# Fitting a helical minibinder to a bacterial carrier domain

A surface that mixes acidic and hydrophobic side chains poses a chemical problem: a binder must cover the nonpolar groups without stripping water from carboxylates that it cannot pair. The target here, a bacterial carrier domain-containing protein, presented such a surface, with tyrosine and leucine lying among aspartate and glutamate residues.

Target sequence: MAITETQIQETMFKLLQKIAPGSSPETLGKDDDVRETLGIDSYDFLNFMIGLNEEFGVETPETDYGKLITLNDIVQYISTHAQQ

Starting minibinder, 93 residues: SRAIEELRRLIERLKGKGEELLRAIEAGDEEESKRIIEFIGDGLRDARALLAQVEKVSPEAYRELKREKDELADSLVKLAFQFRREAKERAAQ

Computed backbone of the complex, before any changes:
């Protein structure tokens, strides 16, 4: 029943490929800047975070978006805030 | 080049869609707002594809137009957040 970091990452990669077709998000290191590495803009990132809300029930307030820079930042955020 | 001109026209169209979105939000027209938000997302994806073509032709035009597209995306995200806030407030009332 617990959501794992691996499950979060796999879902993130699926969403990022949908939003940025032709990207290779599975090549991201955990400390890589997601937006900069994949060349996605802030609107793409918004859609990505909305997709994570749909999958994990984590609604991310606007004021938290600036904290979510790296792959690890987002994994930890979802892991902490998912309904447990 | 055709890619440069096409991208400039797309950016201008999306700026106009931002103005339409603001008016739809202010009118409380949730269905029109959602439609415009989706159109903007599709348009920005098309702009990214055009940027890849522009980069092959002119690195200078690429840097300029990428900056313009990214700044536009930032402004449109703010409108999308405004829509979500106001829709949430209406649902709570």
């Amino acid at each position: 029943m617990a959501i794992t970091e691996t499950q979060i990452q796999e879902t993130m990669f699926k969403l990022l490929q949908k939003i940025a077709p032709g990207s290779s998000p599975e090549t991201l290191g955990k400390d890589d800047d997601v937006r900069e590495t994949l060349g996605i803009d802030s609107y793409d990132f918004l859609n990505f975070m909305i997709g994570l809300n749909e999958e994990f029930g984590v609604e991310t307030p606007e004021t938290d978006y600036g904290k979510l820079i790296t792959l690890n930042d987002i994994v930890q955020y979802i892991s902490t805030h998912a309904q447990q | 080049s055709r890619a440069i001109e096409e991208l400039r026209r797309l950016i201008e169209r999306l700026k106009g869609k931002g103005e339409e979105l603001l008016r739809a939000i202010e009118a409380g027209d949730e269905e029109e707002s959602k439609r415009i938000i989706e159109f903007i997302g599709d348009g920005l994806r098309d702009a990214r594809a055009l940027l890849a073509q522009v980069e092959k032709v002119s690195p200078e035009a690429y840097r300029e137009l990428k900056r313009e597209k990214d700044e536009l995306a930032d402004s449109l995200v703010k409108l999308a957040f405004q829509f979500r806030r106001e829709a949430k407030e209406r649902a709570a009332q």

Every structure described here was computed, and every reported effect rests on a score given to the modelled interface, not on a measurement.

The starting binder met the target with its second and third helices. Helix 2 lay against target Y43 and A20, while helix 3 ran from target D41 and S42, past L46, to E59 and E62. Each round altered the best design so far, called the parent, and substitutions were carried forward only when the variant outscored it.

## The surface around target D41, S42 and Y43

In round 1, L44V left predicted binding essentially unchanged, and the parent was retained. Like the leucine it replaced on helix 2, valine rested against target Y43, suggesting that a shorter branched hydrocarbon could do the same job.

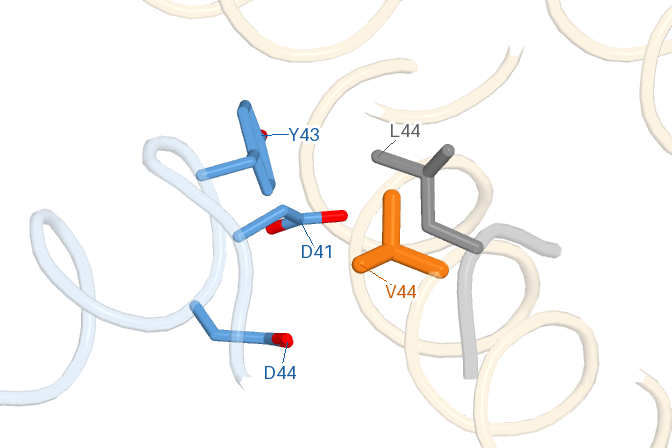
L44V, with the old side chain in gray, the new one in orange, and target D41, Y43 and D44 in blue. Dashes in these pictures mark polar contacts in a single prediction; the text counts only contacts that most of the models share.

Round 2 introduced K69N/R85E, which was far inferior by the score. On helix 3 of the parent, K69 formed a salt bridge with target D41, and R85 with target E62. The variant could not be placed reliably on the target. Removing one positive charge and reversing another probably spoiled the match to this acidic surface, although the two effects were not separated.

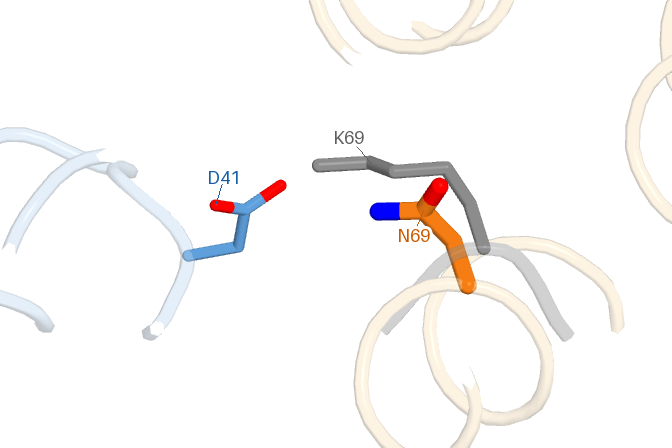
K69N on the binder, shown with target D41.

A73Q, in round 3, was predicted to diminish binding sharply. The alanine methyl group on helix 3 had sat against target D41, and with glutamine no dependable binding arrangement emerged. The helix may have approached too closely here to accommodate a longer side chain.

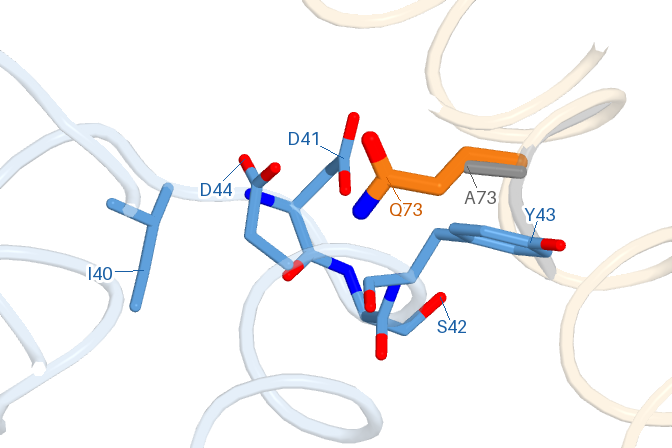
The A73Q variant laid onto the parent's pose, with target I40, D41, S42, Y43 and D44.

Round 4 tested D74A, and the score fell far below the parent's. Binder D74, on helix 3, had hydrogen-bonded to target S42, partly through backbone atoms. The variant's position on the target was uncertain. Because an alanine side chain cannot accept hydrogen bonds, the result suggested that the carboxylate helped locate the helix.

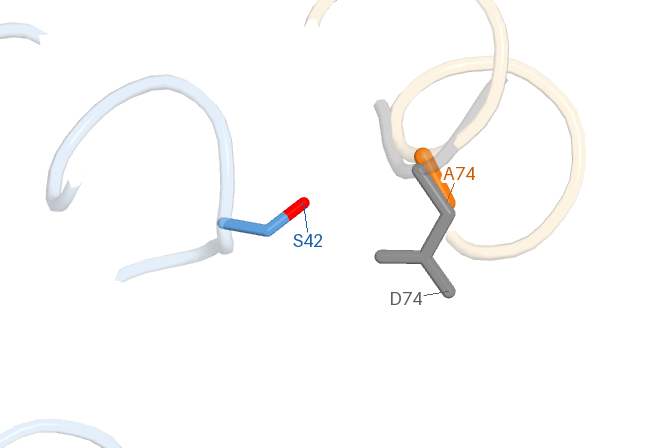
The D74A variant superimposed on the parent's pose, with target S42.

In round 5, A73P/L76I was predicted to diminish binding greatly. Binder A73 had touched target D41 and binder L76 had leaned on target Y43, but the variant gave no trustworthy complex. Proline lacks the amide hydrogen needed within a helix and was a plausible cause, though isoleucine may have contributed.

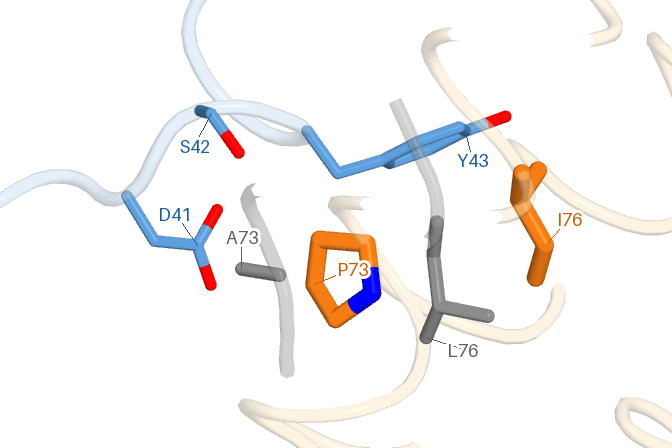
A73P/L76I beside target D41, S42 and Y43.

L76T, the substitution in round 6, was predicted to boost binding and became part of the new parent. Threonine preserved this helix 3 position's contact with target Y43, while binder I40 lost its contact with that tyrosine. A smaller side chain may have let the helices settle differently around the ring, but the contacts alone did not explain the gain.

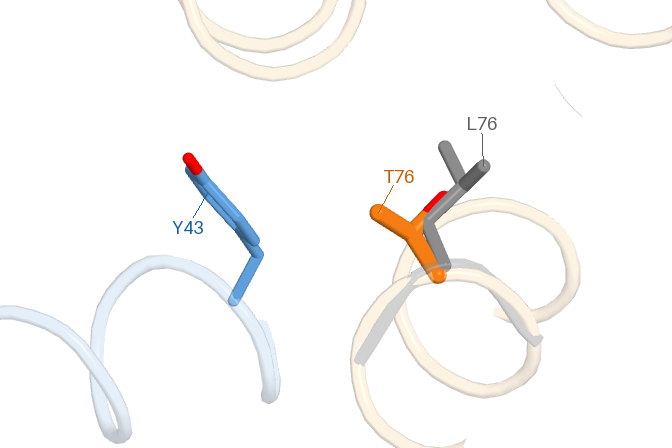
L76T on the binder, shown with target Y43.

Round 7 brought L44K, which proved far inferior by the score. Binder L44 had lain against target Y43, whereas the lysine variant had no well-defined placement. A positive charge might seem suited to an acidic target, but here it probably cost a hydrophobic contact and was hard to keep solvated.

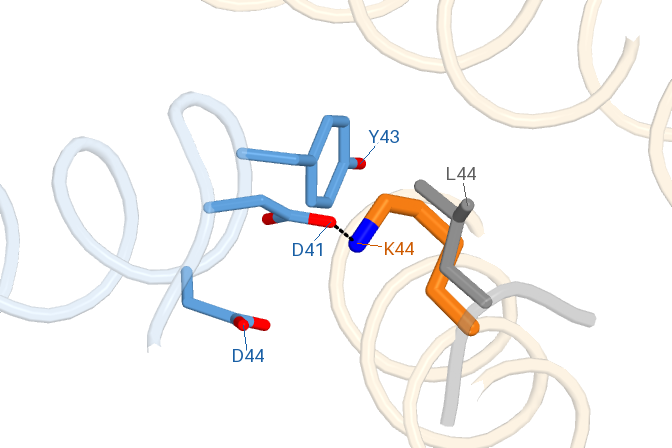
L44K near target D41, Y43 and D44.

## The aromatic contacts and the flanking glutamates

In round 8, F81A was predicted to diminish binding substantially. The phenyl ring on helix 3 had spanned target L46, E62 and Y65, of which alanine reached only E62. The salt bridge from binder R85 to target E62 also disappeared, as did a hydrogen bond that this parent made from R48 to the backbone of target I19. The ring thus appeared to steady the interface well beyond its own neighbors.

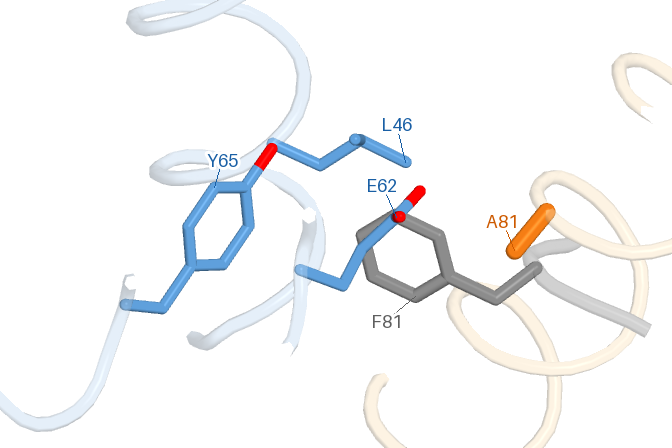
F81A among target L46, E62 and Y65.

The L44M variant of round 9 was inferior by the score. Methionine gave up leucine's packing against target Y43 and only grazed target D41. Taken with the valine and lysine results, this suggested that binder position 44 preferred a branched hydrocarbon to a long, flexible chain.

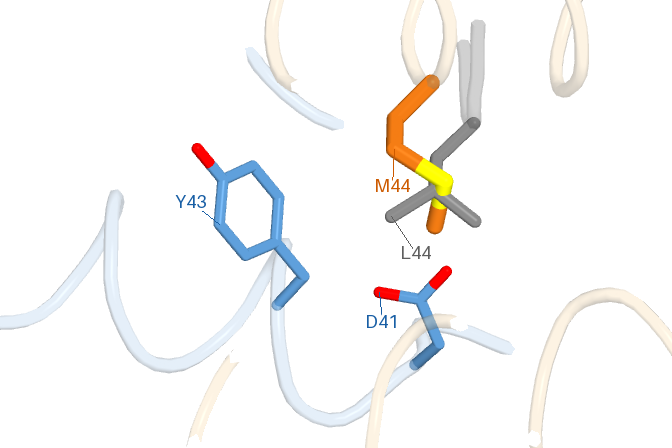
L44M with target D41 and Y43.

Round 10 combined I37E/R84K, and the pair was predicted to boost binding, so both joined L76T in the parent. On helix 2, I37 had by then only brushed target Y43, whereas glutamate packed against it and formed a hydrogen bond. On helix 3, R84 had made marginal contact with target L46 and I50, whereas lysine formed a salt bridge with target E59, as arginine had in the starting design. Binder R48 lost its hydrogen bond to the backbone of target I19. Both new pairings made chemical sense, since tyrosine can donate a hydrogen bond to a carboxylate and lysine complements glutamate, but neither could be credited alone.

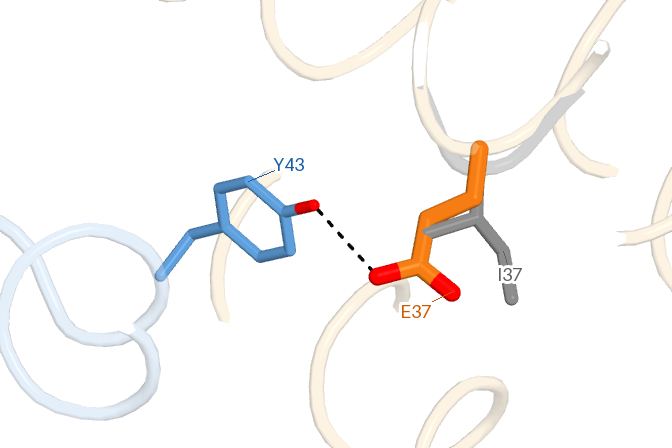
I37E on the binder, shown with target Y43.

At the same positions, E37D/K84T was predicted to diminish binding in round 11. Binder D37 still hydrogen-bonded to target Y43 but no longer packed against it. Binder T84 lost the salt bridge to target E59 and found no lasting partner. Shorter reach at either position, or the missing charge, could have accounted for the decline.

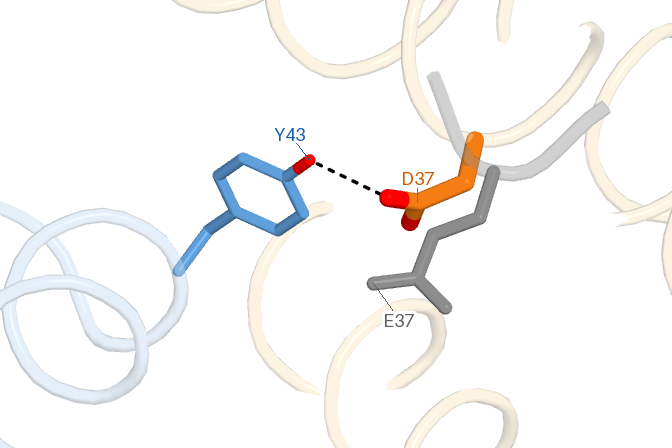
E37D beside target Y43.

Round 12 tried F81H, which was inferior to the parent by the score. Histidine kept contact with target E62 but, like alanine earlier, lost target L46 and Y65. An aromatic ring was apparently not enough when it was smaller and more polar than that of phenylalanine.

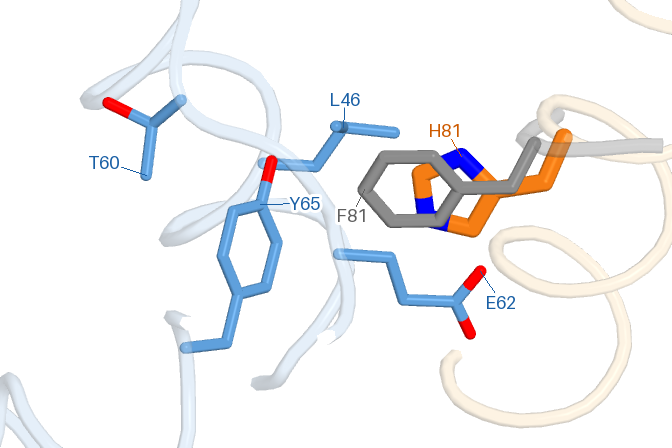
F81H with target L46, T60, E62 and Y65.

## The length of helix 3 and its helix 2 neighbors

A73Q/R85K was predicted to diminish binding severely in round 13. The parent had set A73 against target D41 and paired R85 with target E62; the variant could not be positioned with any certainty. Lysine conserved the charge, and A73Q alone had been very damaging in round 3, so glutamine was the likelier cause. The effect of R85K by itself remained unknown.

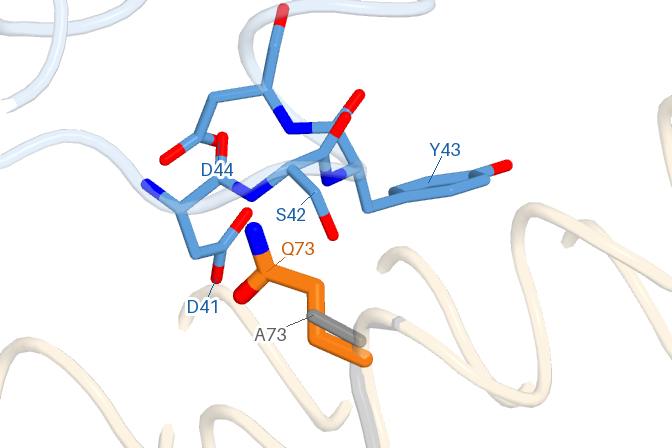
A73Q in the variant laid onto the parent's pose, with target D41, S42, Y43 and D44.

In round 14, K69H/A80L was inferior by the score. Binder H69 replaced the salt bridge to target D41 with a hydrogen bond and packing. Binder L80 pressed against target Y43 and L46, where alanine had only skimmed L46. Added contact therefore did not ensure a better score: the mostly neutral histidine may have been a poorer partner for aspartate, or leucine may have crowded the interface.

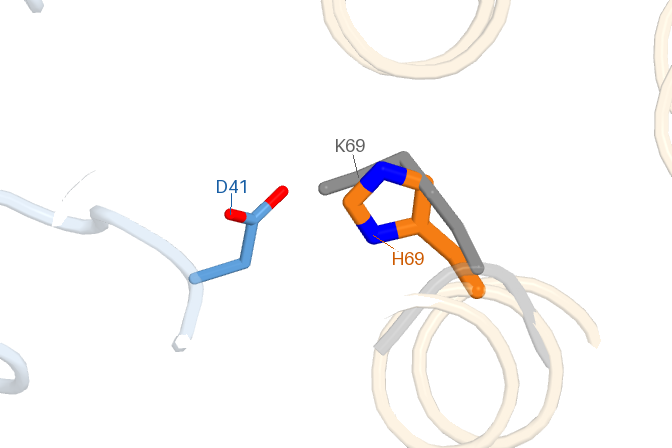
K69H next to target D41.

Round 15 paired D74P/F81I, with a steep drop in predicted binding. The parent had used D74 to hydrogen-bond with target S42 and F81 to cover target L46, E62 and Y65, and the variant yielded no reliable complex. Proline removed the carboxylate and may have distorted helix 3, while isoleucine lacked the broad, flat ring. Either change might have been sufficient.

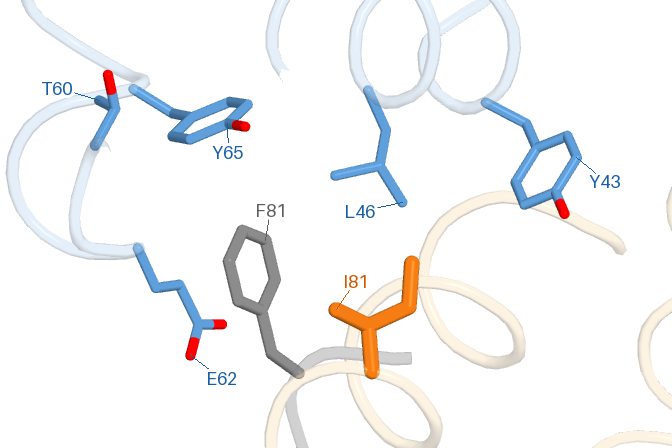
F81I in the variant overlaid on the parent's pose, with target Y43, L46, T60, E62 and Y65.

T76Y, in round 16, was far inferior by the score. The new tyrosine still touched target Y43, but binder E37 lost both its hydrogen bond and its packing with that residue. Bulk at position 76 seemed to disturb the neighboring contacts, consistent with the earlier advantage of threonine over leucine.

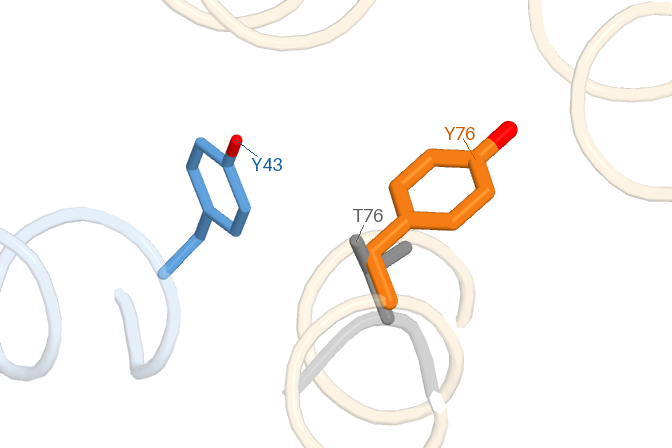
T76Y on the binder, shown with target Y43.

In round 17, R48D was predicted to diminish binding greatly. Binder R48, on helix 2, had made only glancing contact with target I19, yet the aspartate variant had no clearly defined placement. So slight a contact did not explain the loss. Repulsion between the new carboxylate and the acidic target was one possibility.

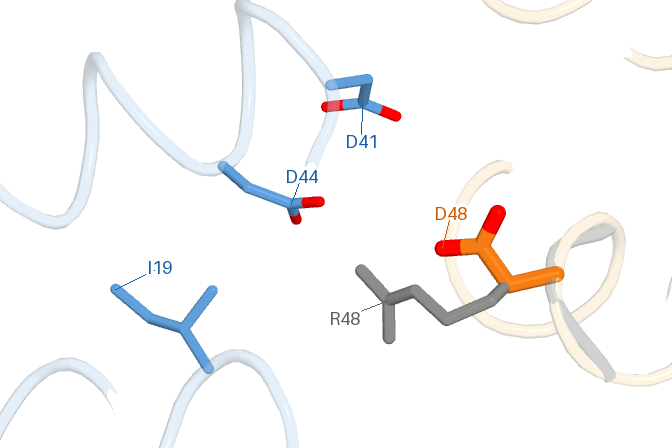
The R48D variant laid onto the parent's pose, with target I19, D41 and D44.

A80S made no appreciable difference to the score in round 18 and was not kept. Serine, like alanine, only just reached target L46 from helix 3. The salt bridge between binder K84 and target E59 disappeared without evident cost, a reason for caution in attributing the gain of round 10 to that pairing.

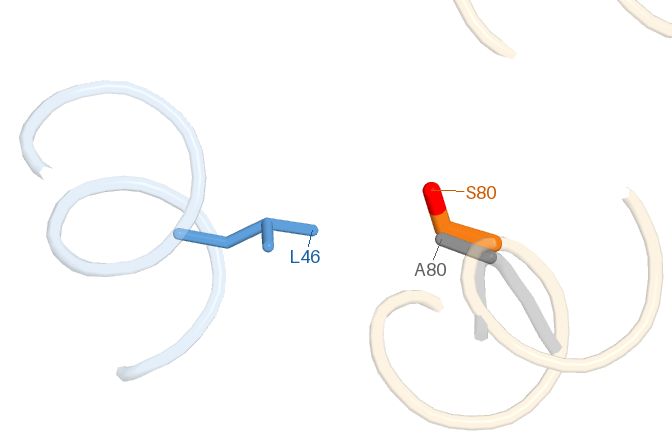
A80S beside target L46.

## The assembled interface

The best design was the parent established in round 10. It carried I37E/L76T/R84K, was far superior to the starting design by the score, and had a confidently modelled interface.

Final sequence: SRAIEELRRLIERLKGKGEELLRAIEAGDEEESKRIEEFIGDGLRDARALLAQVEKVSPEAYRELKREKDELADSTVKLAFQFKREAKERAAQ

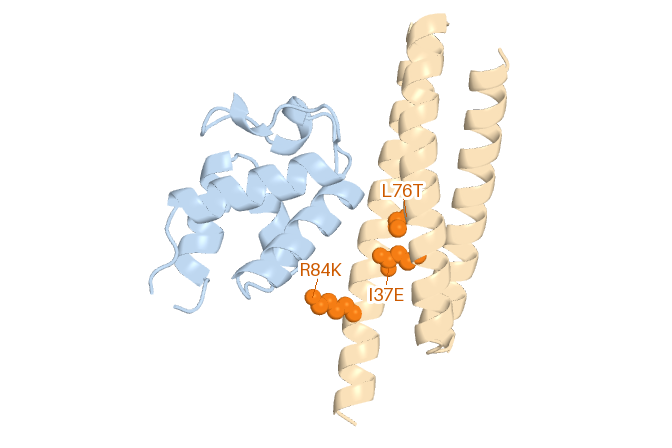
The whole final complex, with the target in pale blue, the binder in pale orange, and the I37E/L76T/R84K side chains as orange spheres.

The predictions favored a binder that surrounded target Y43 with a branched hydrocarbon at position 44, a compact threonine at 76 and, in combination with K84, a glutamate at 37. Along helix 3, they favored a small alanine at 73 against target D41, an aspartate at 74 to hydrogen-bond with target S42, and a phenylalanine at 81 across target L46, E62 and Y65. Binder V77 also lay in this core but was never varied, and position 80 accepted either alanine or serine.

Around the core, the favored design placed K69 opposite target D41, K84 and K88 opposite target E59, and R85 opposite target E62, and it retained R48. The predictions argued against removing or reversing positive charges where this was tried, against long flexible chains at 44, against bulk at 73 or 76, and against a smaller side chain at 81. Proline in helix 3 also appeared best avoided, although it was tested only alongside other substitutions.